A helical minibinder on the strands of a DUF2283 protein

The starting design was a helical minibinder of 89 residues that lay with its first and third helices against the strands and loops of its target, a bacterial DUF2283 domain-containing protein. All structures and binding outcomes described here were computed, and none was measured.

Target sequence: MKIKYFEDTDTALLEFSERPVFETREINENIYLDLDVKGNLIGMTIEHALSQANINEVSFQQISRQTA

Starting design: SLETDVGRIKRIIKLKIKRINRLMAEIDPKKAEKVIKEAKELASEAKNLVEKFKKSKSASLEERKKKLNEAIELLSEGKSLLKEVLASQ

Modelled complex:
Amino acid sequence: MKIKYFEDTDTALLEFSERPVFETREINENIYLDLDVKGNLIGMTIEHALSQANINEVSFQQISRQTA
Amino acid sequence: SLETDVGRIKRIIKLKIKRINRLMAEIDPKKAEKVIKEAKELASEAKNLVEKFKKSKSASLEERKKKLNEAIELLSEGKSLLKEVLASQ
């Protein structure tokens, strides 16, 4: 997964896959999803990104199933 | 890549134009004729920027991306005008 932030347009691009984009779907005026032909997620575009998330703080946490 | 970014921006521009057309269809034209005309002009200008991009053989990929971002800003302005009218109806 790649995350690109374009400072000049305040736009974040999340890339989940390199498969060809079949369609782009609008969630709202600031959020767009790129989908393949089966509807699987390829990418996500977030406009006005700083008002919605802290782009400068990205973390990854893998949560394991806990055993009692 | 710049080509992947340009393709993404073009797809987003198409969706923003569709949203503007949908918003215009929700407005009573007798009450907001001037605002509808302004939104149509902004959408037309955005389309013209996209067409100039297609016809320009000498423009760099960065110049092409910049023009597409300008089209997005024009479409955002048109949408804001339409939403203000809808909120007042």
């Amino acid at each position: 997964m790649k995350i690109k932030y374009f400072e000049d347009t305040d736009t974040a691009l999340l890339e989940f896959s390199e498969r060809p984009v079949f369609e782009t779907r609008e969630i709202n005026e600031n959020i767009y999803l790129d989908l393949d032909v089966k509807g699987n997620l390829i990418g996500m575009t977030i406009e006005h990104a700083l008002s919605q998330a802290n782009i400068n703080e990205v973390s990854f946490q893998q949560i394991s199933r806990q055993t009692a | 890549s710049l080509e992947t970014d340009v393709g993404r921006i073009k797809r987003i521009i198409k969706l923003k134009i569709k949203r503007i057309n949908r918003l215009m269809a929700e407005i009573d034209p007798k009450k907001a004729e001037k605002v509808i005309k302004e939104a149509k002009e902004l959408a037309s200008e955005a389309k013209n920027l996209v067409e100039k991009f297609k016809k320009s053989k000498s423009a760099s990929l960065e110049e092409r991306k910049k023009k597409l971002n300008e089209a997005i800003e024009l479409l955002s302005e048109g949408k804001s005008l339409l939403k203000e009218v809808l909120a007042s109806q």

Helix 1 supplied most of the interface. Its R8 rested on target L13, while R11 lay over target V21 and T24, hydrogen bonding to T24 and forming a salt bridge with D34. Binder I12 covered target Y32 and T45, and L15 met target T24 and Y32. Binder K16 hydrogen bonded to target Y32 and the backbone of E29 and paired with E47, and R19 paired with target E26. From helix 3, N69 touched target T9, and K79 and K83 both formed salt bridges with target E29.

Each variant was made from the best design so far, called the template, and compared with it. A replacement was carried forward only when its variant became the template.

The replacement D5T changed a helix 1 aspartate that grazed target K4, F6 and L13. Computed binding went down sharply, and the binder could not be placed reliably. Such light contacts hardly explain so large a loss, but the acid may have complemented target K4, and the β-branched threonine may have suited the helix poorly.

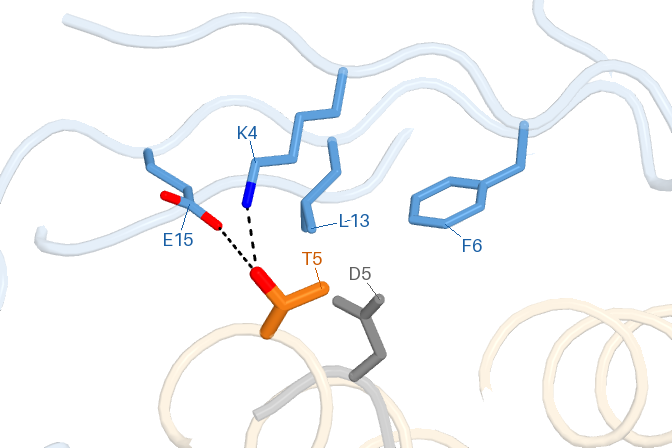
D5T is shown with the old side chain in gray, the new one in orange, and target K4, F6, L13 and E15 in blue. Here and below, any dashes link polar atoms that lie close in one sampled model; a bond that most other predictions lack is treated as absent in the text.

K16F+R19H altered the helix 1 lysine that engaged target E29, Y32 and E47, together with the arginine paired with target E26. Predicted affinity decreased greatly, leaving no dependable model of the complex. Removing two positive charges opposite a group of glutamates was the likely cause, although the share of each replacement was unknown.

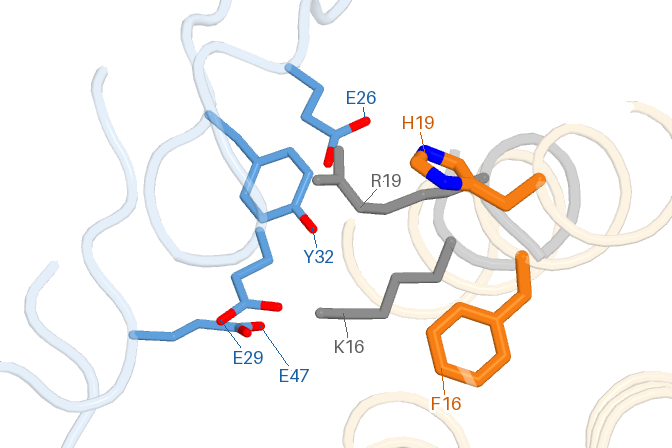
K16F+R19H is laid onto the template's pose beside target E26, E29, Y32 and E47.

In A25D+K65E, acids replaced a helix 1 alanine with no lasting target contact and a helix 3 lysine that brushed target F6. Computed binding went down, and the docking became uncertain. The contacts offered little explanation, and either replacement might have disturbed the binder's own fold.

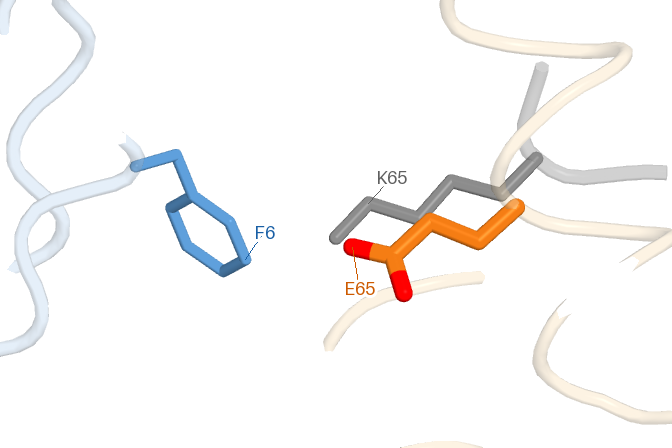
K65E is shown near target F6.

R19V+K83N changed the residues that formed salt bridges from helix 1 to target E26 and from helix 3 to target E29. The result was a decrease in predicted affinity, with no settled binding geometry. Neither valine nor asparagine can form an ion pair, so weaker attraction to these glutamates was a plausible reason.

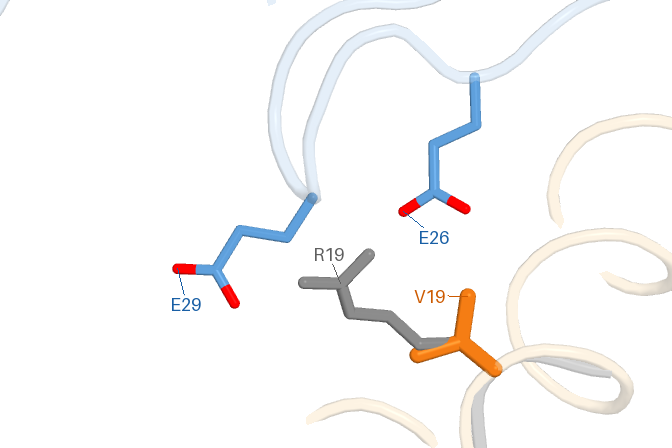
R19V is laid onto the template's pose near target E26 and E29.

R11N acted on the helix 1 arginine that lay across target V21 and T24 and reached D34. Predicted affinity decreased steeply, and no trustworthy arrangement emerged. Asparagine can hydrogen bond, but it is short and neutral, and probably could replace neither the packing of the arginine stem nor the charge at its tip.

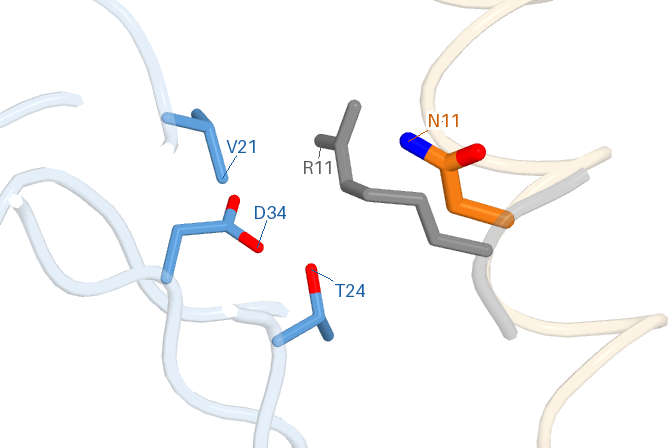
R11N is shown with target V21, T24 and D34.

R19W+N69H put aromatic rings in place of the arginine paired with target E26 and the helix 3 asparagine touching target T9. Computed binding went down. The new contacts could not be assigned, but the missing charge at binder position 19 or the shape of either ring could have been responsible.

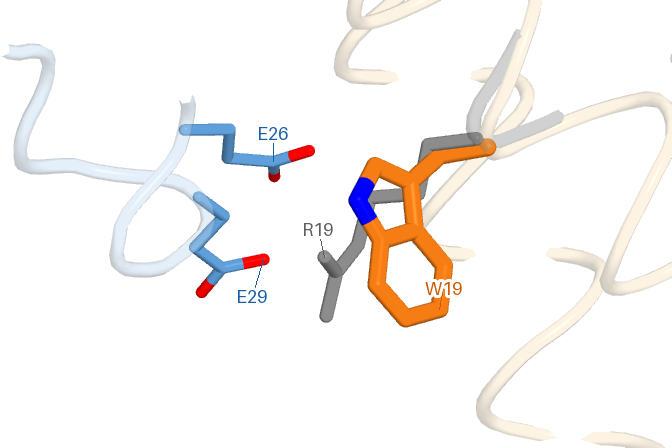
R19W is superimposed on the template's pose with target E26 and E29.

D5E+K83L lengthened the acid lying near target K4, F6 and L13 and exchanged the lysine paired with target E29 for leucine. Predicted affinity decreased, and the binder's position was left in doubt. The loss was smaller than with D5T, perhaps because glutamate kept the charge and suits a helix, but its effect could not be separated from that of removing the salt bridge.

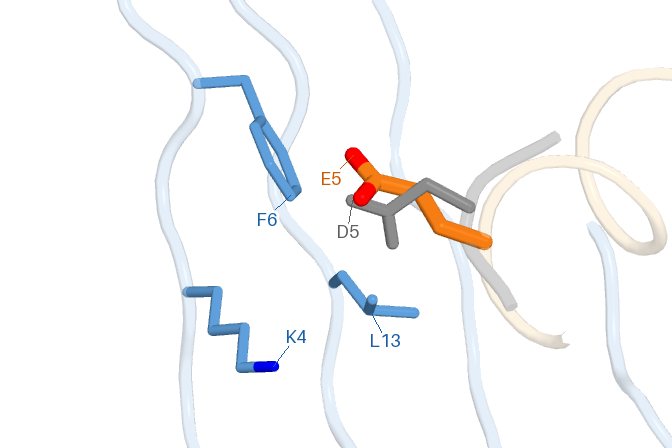
D5E is shown beside target K4, F6 and L13.

S1A+R11M changed the binder's terminal serine, which skimmed target K4, and the arginine that engaged target V21, T24 and D34. Computed binding went far down, and the model did not settle on an interface. Methionine offers a long nonpolar stem with no charged tip. Taken with R11N, this suggested that packing alone was insufficient there, though S1A may have contributed.

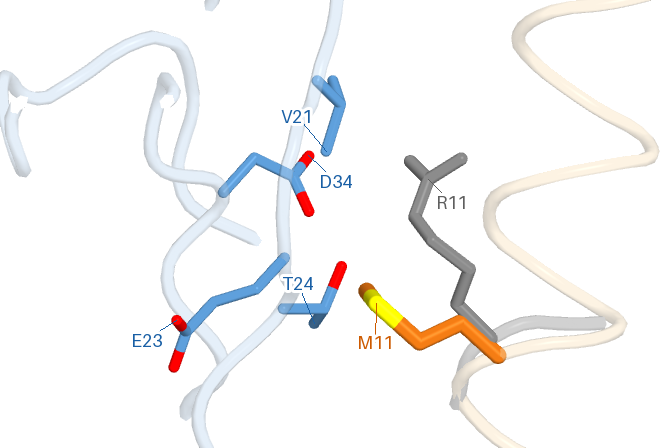
R11M is laid onto the template's pose among target V21, E23, T24 and D34.

R11K placed lysine at the same site over target V21, T24 and D34. Predicted affinity decreased by a wide margin, with no credible placement of the binder. Positive charge alone was thus not enough. The flat guanidinium group of arginine reaches farther and donates hydrogen bonds in several directions, which probably helped it engage target T24 and D34 together.

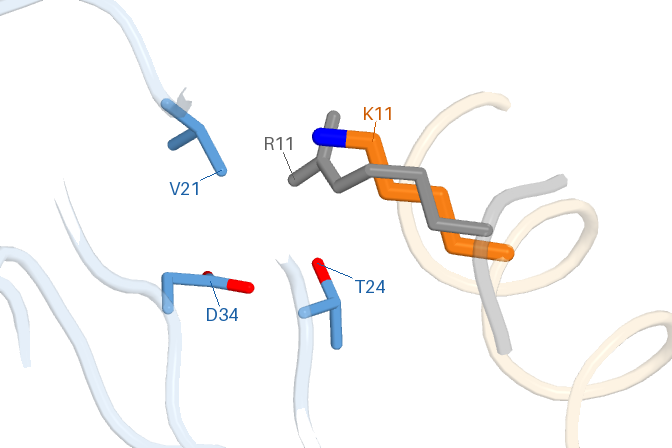
R11K is shown against target V21, T24 and D34.

L15E+K79I replaced the helix 1 leucine resting on target T24 and Y32 and the helix 3 lysine that lay against target E29 in a salt bridge. Computed binding went up, and the variant became the template. Binder E15 still packed against target Y32 but no longer against T24, and I79 only grazed target E29. Elsewhere, binder K16 gained packing against target Y32, as did K83 against target E29. A closer seating of these lysines may have outweighed the lost contacts, but neither replacement could be credited alone.

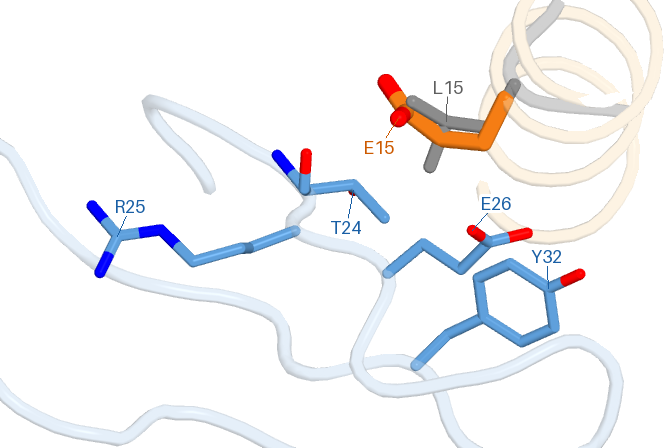
L15E is shown with target T24, R25, E26 and Y32.

On this template, I12R+K83T changed the helix 1 isoleucine covering target Y32 and T45 and the lysine packed and paired with target E29. A large decrease in predicted affinity followed, and the complex was poorly defined. A long, charged side chain probably fitted badly where a compact nonpolar one had sat, while threonine could not maintain the salt bridge.

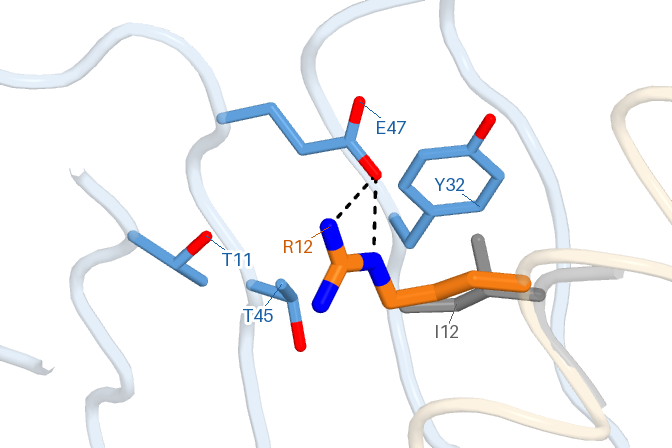
I12R is shown among target T11, Y32, T45 and E47.

D5V+N69Q altered the aspartate, which now rested against target F6, and the asparagine on target T9. Computed binding went down heavily, with no reliable contacts to inspect. Valine, like threonine, is uncharged and β-branched, so the same drawbacks may have applied at binder position 5, although the longer amide at 69 could also have mattered.

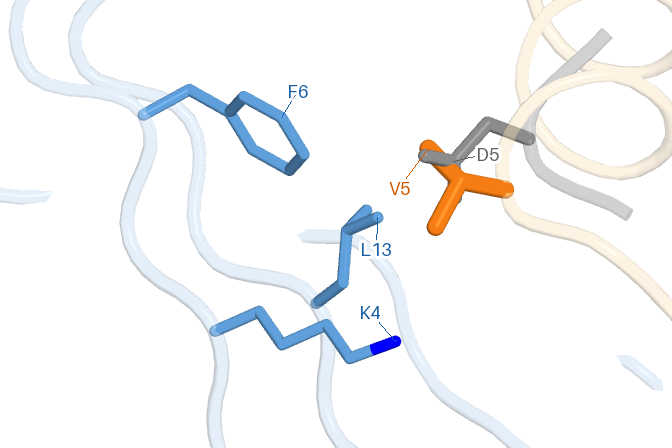
D5V is shown near target K4, F6 and L13.

I12K+R19Q exchanged the isoleucine on target Y32 and T45 for lysine, and the arginine packed and paired with target E26 for glutamine. Predicted affinity decreased sharply, and the binding mode was unresolved. As with I12R+K83T, a charge had entered a packing site while another had left a salt bridge, and either could account for the result.

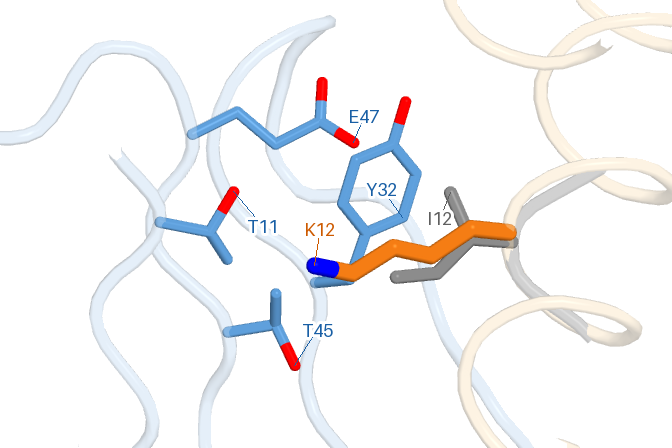
I12K is laid onto the template's pose with target T11, Y32, T45 and E47.

I72N changed a helix 3 isoleucine that made only glancing contact with target E47. Predicted affinity increased, and the replacement joined L15E+K79I in the template. Binder N72 hydrogen bonded to target E47, while K16 lost its hydrogen bonds to target Y32 and the E29 backbone. An amide donor was presumably a better neighbor for the carboxylate than a hydrocarbon had been, enough to offset those losses.

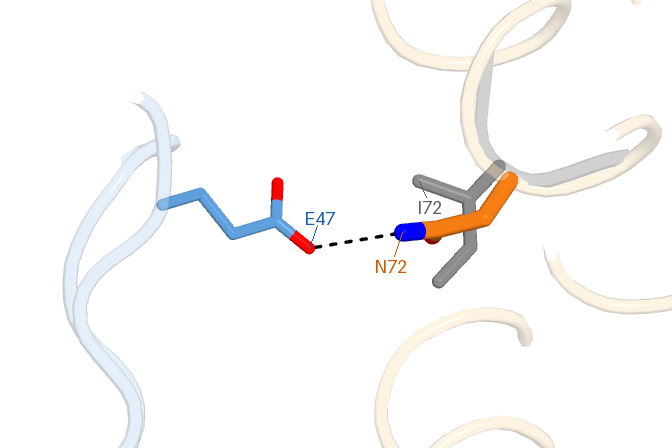
I72N is shown beside target E47.

T4Q replaced a threonine near the start of helix 1 that had no persistent contact with the target. Computed binding was essentially unchanged, and the template was retained. The glutamine found no steady partner either, consistent with a position outside the interface.

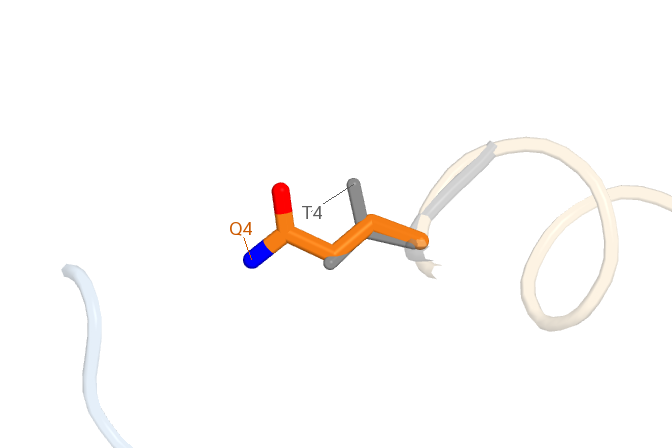
T4Q is shown with no target residue close enough to be drawn.

R8K+R22K substituted lysine for two helix 1 arginines, the first lying on target L13 and the second paired, in this template, with target E26. Computed binding went down steeply, and the binder had no well-defined seat. Since net charge was preserved, the reach or shape of arginine seemed to matter at one or both sites.

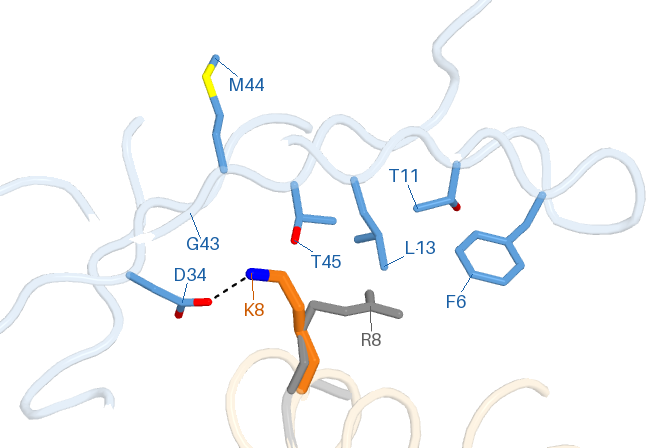
R8K is shown with target residues including F6, L13, D34 and T45.

R11T+R19I changed the arginine on target V21, T24 and D34 and the arginine that now bridged target E26 and E29. Predicted affinity decreased greatly, and no convincing complex was obtained. These short, neutral side chains could form none of the salt bridges, a likely reason that agreed with the earlier variants at both positions.

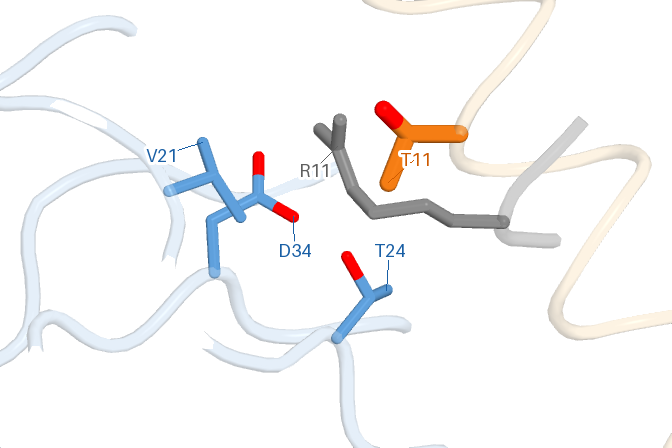
R11T is shown with target V21, T24 and D34.

S56D+L74R altered a serine in a binder loop and a leucine in helix 3, neither in steady contact with the target. Computed binding went up, and both replacements entered the template. The new residues also made no lasting target contacts, so the interface did not explain the gain. An indirect effect on the binder's fold or surface charge was possible.

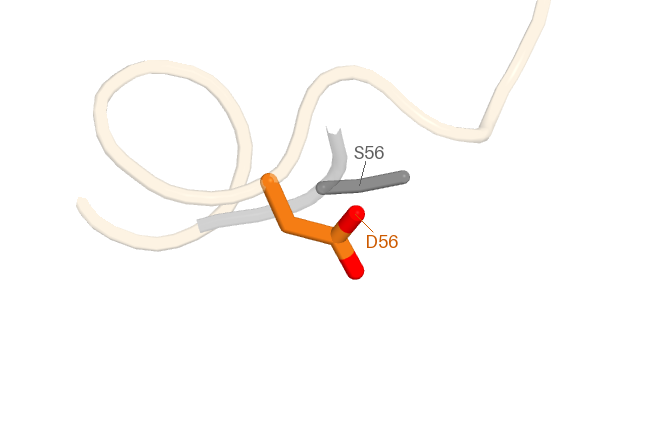
S56D is shown with the old binder laid onto the new pose and no target residue near enough to be drawn.

The best design overall carried L15E+S56D+I72N+L74R+K79I. Its predicted affinity was far higher than that of the starting design, and its interface was modelled with confidence.

Final design: SLETDVGRIKRIIKEKIKRINRLMAEIDPKKAEKVIKEAKELASEAKNLVEKFKKDKSASLEERKKKLNEANERLSEGISLLKEVLASQ

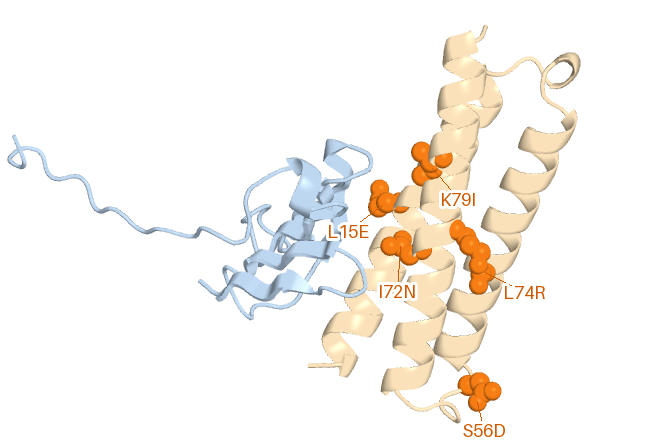
The final complex is shown with the target in pale blue, the binder in pale orange, and the side chains that differ from the start as orange spheres.

For this target, the predictions favored a helix that laid long basic side chains across the strands, around a compact nonpolar contact. The clearest preference was for arginine at binder position 11, spanning target V21, T24 and D34, where even lysine did not serve. Paired replacements suggested, less directly, keeping binder I12 on target Y32 and T45, R8 on target L13, K16 at target E47, R19 and R22 at target E26, N69 on target T9, and K83 at target E29. Aspartate was preferred at binder position 5, and a hydrogen-bonding asparagine at 72 beside target E47.

Not every contact needed preserving, since glutamate at binder position 15 together with isoleucine at 79 was favored despite the loss of a salt bridge. The changes to avoid, as far as the predictions went, were neutral β-branched residues at binder position 5, a positive charge at 12, removal of the basic side chains at 11, 16, 19 and 83, and the use of lysine as though it were interchangeable with arginine.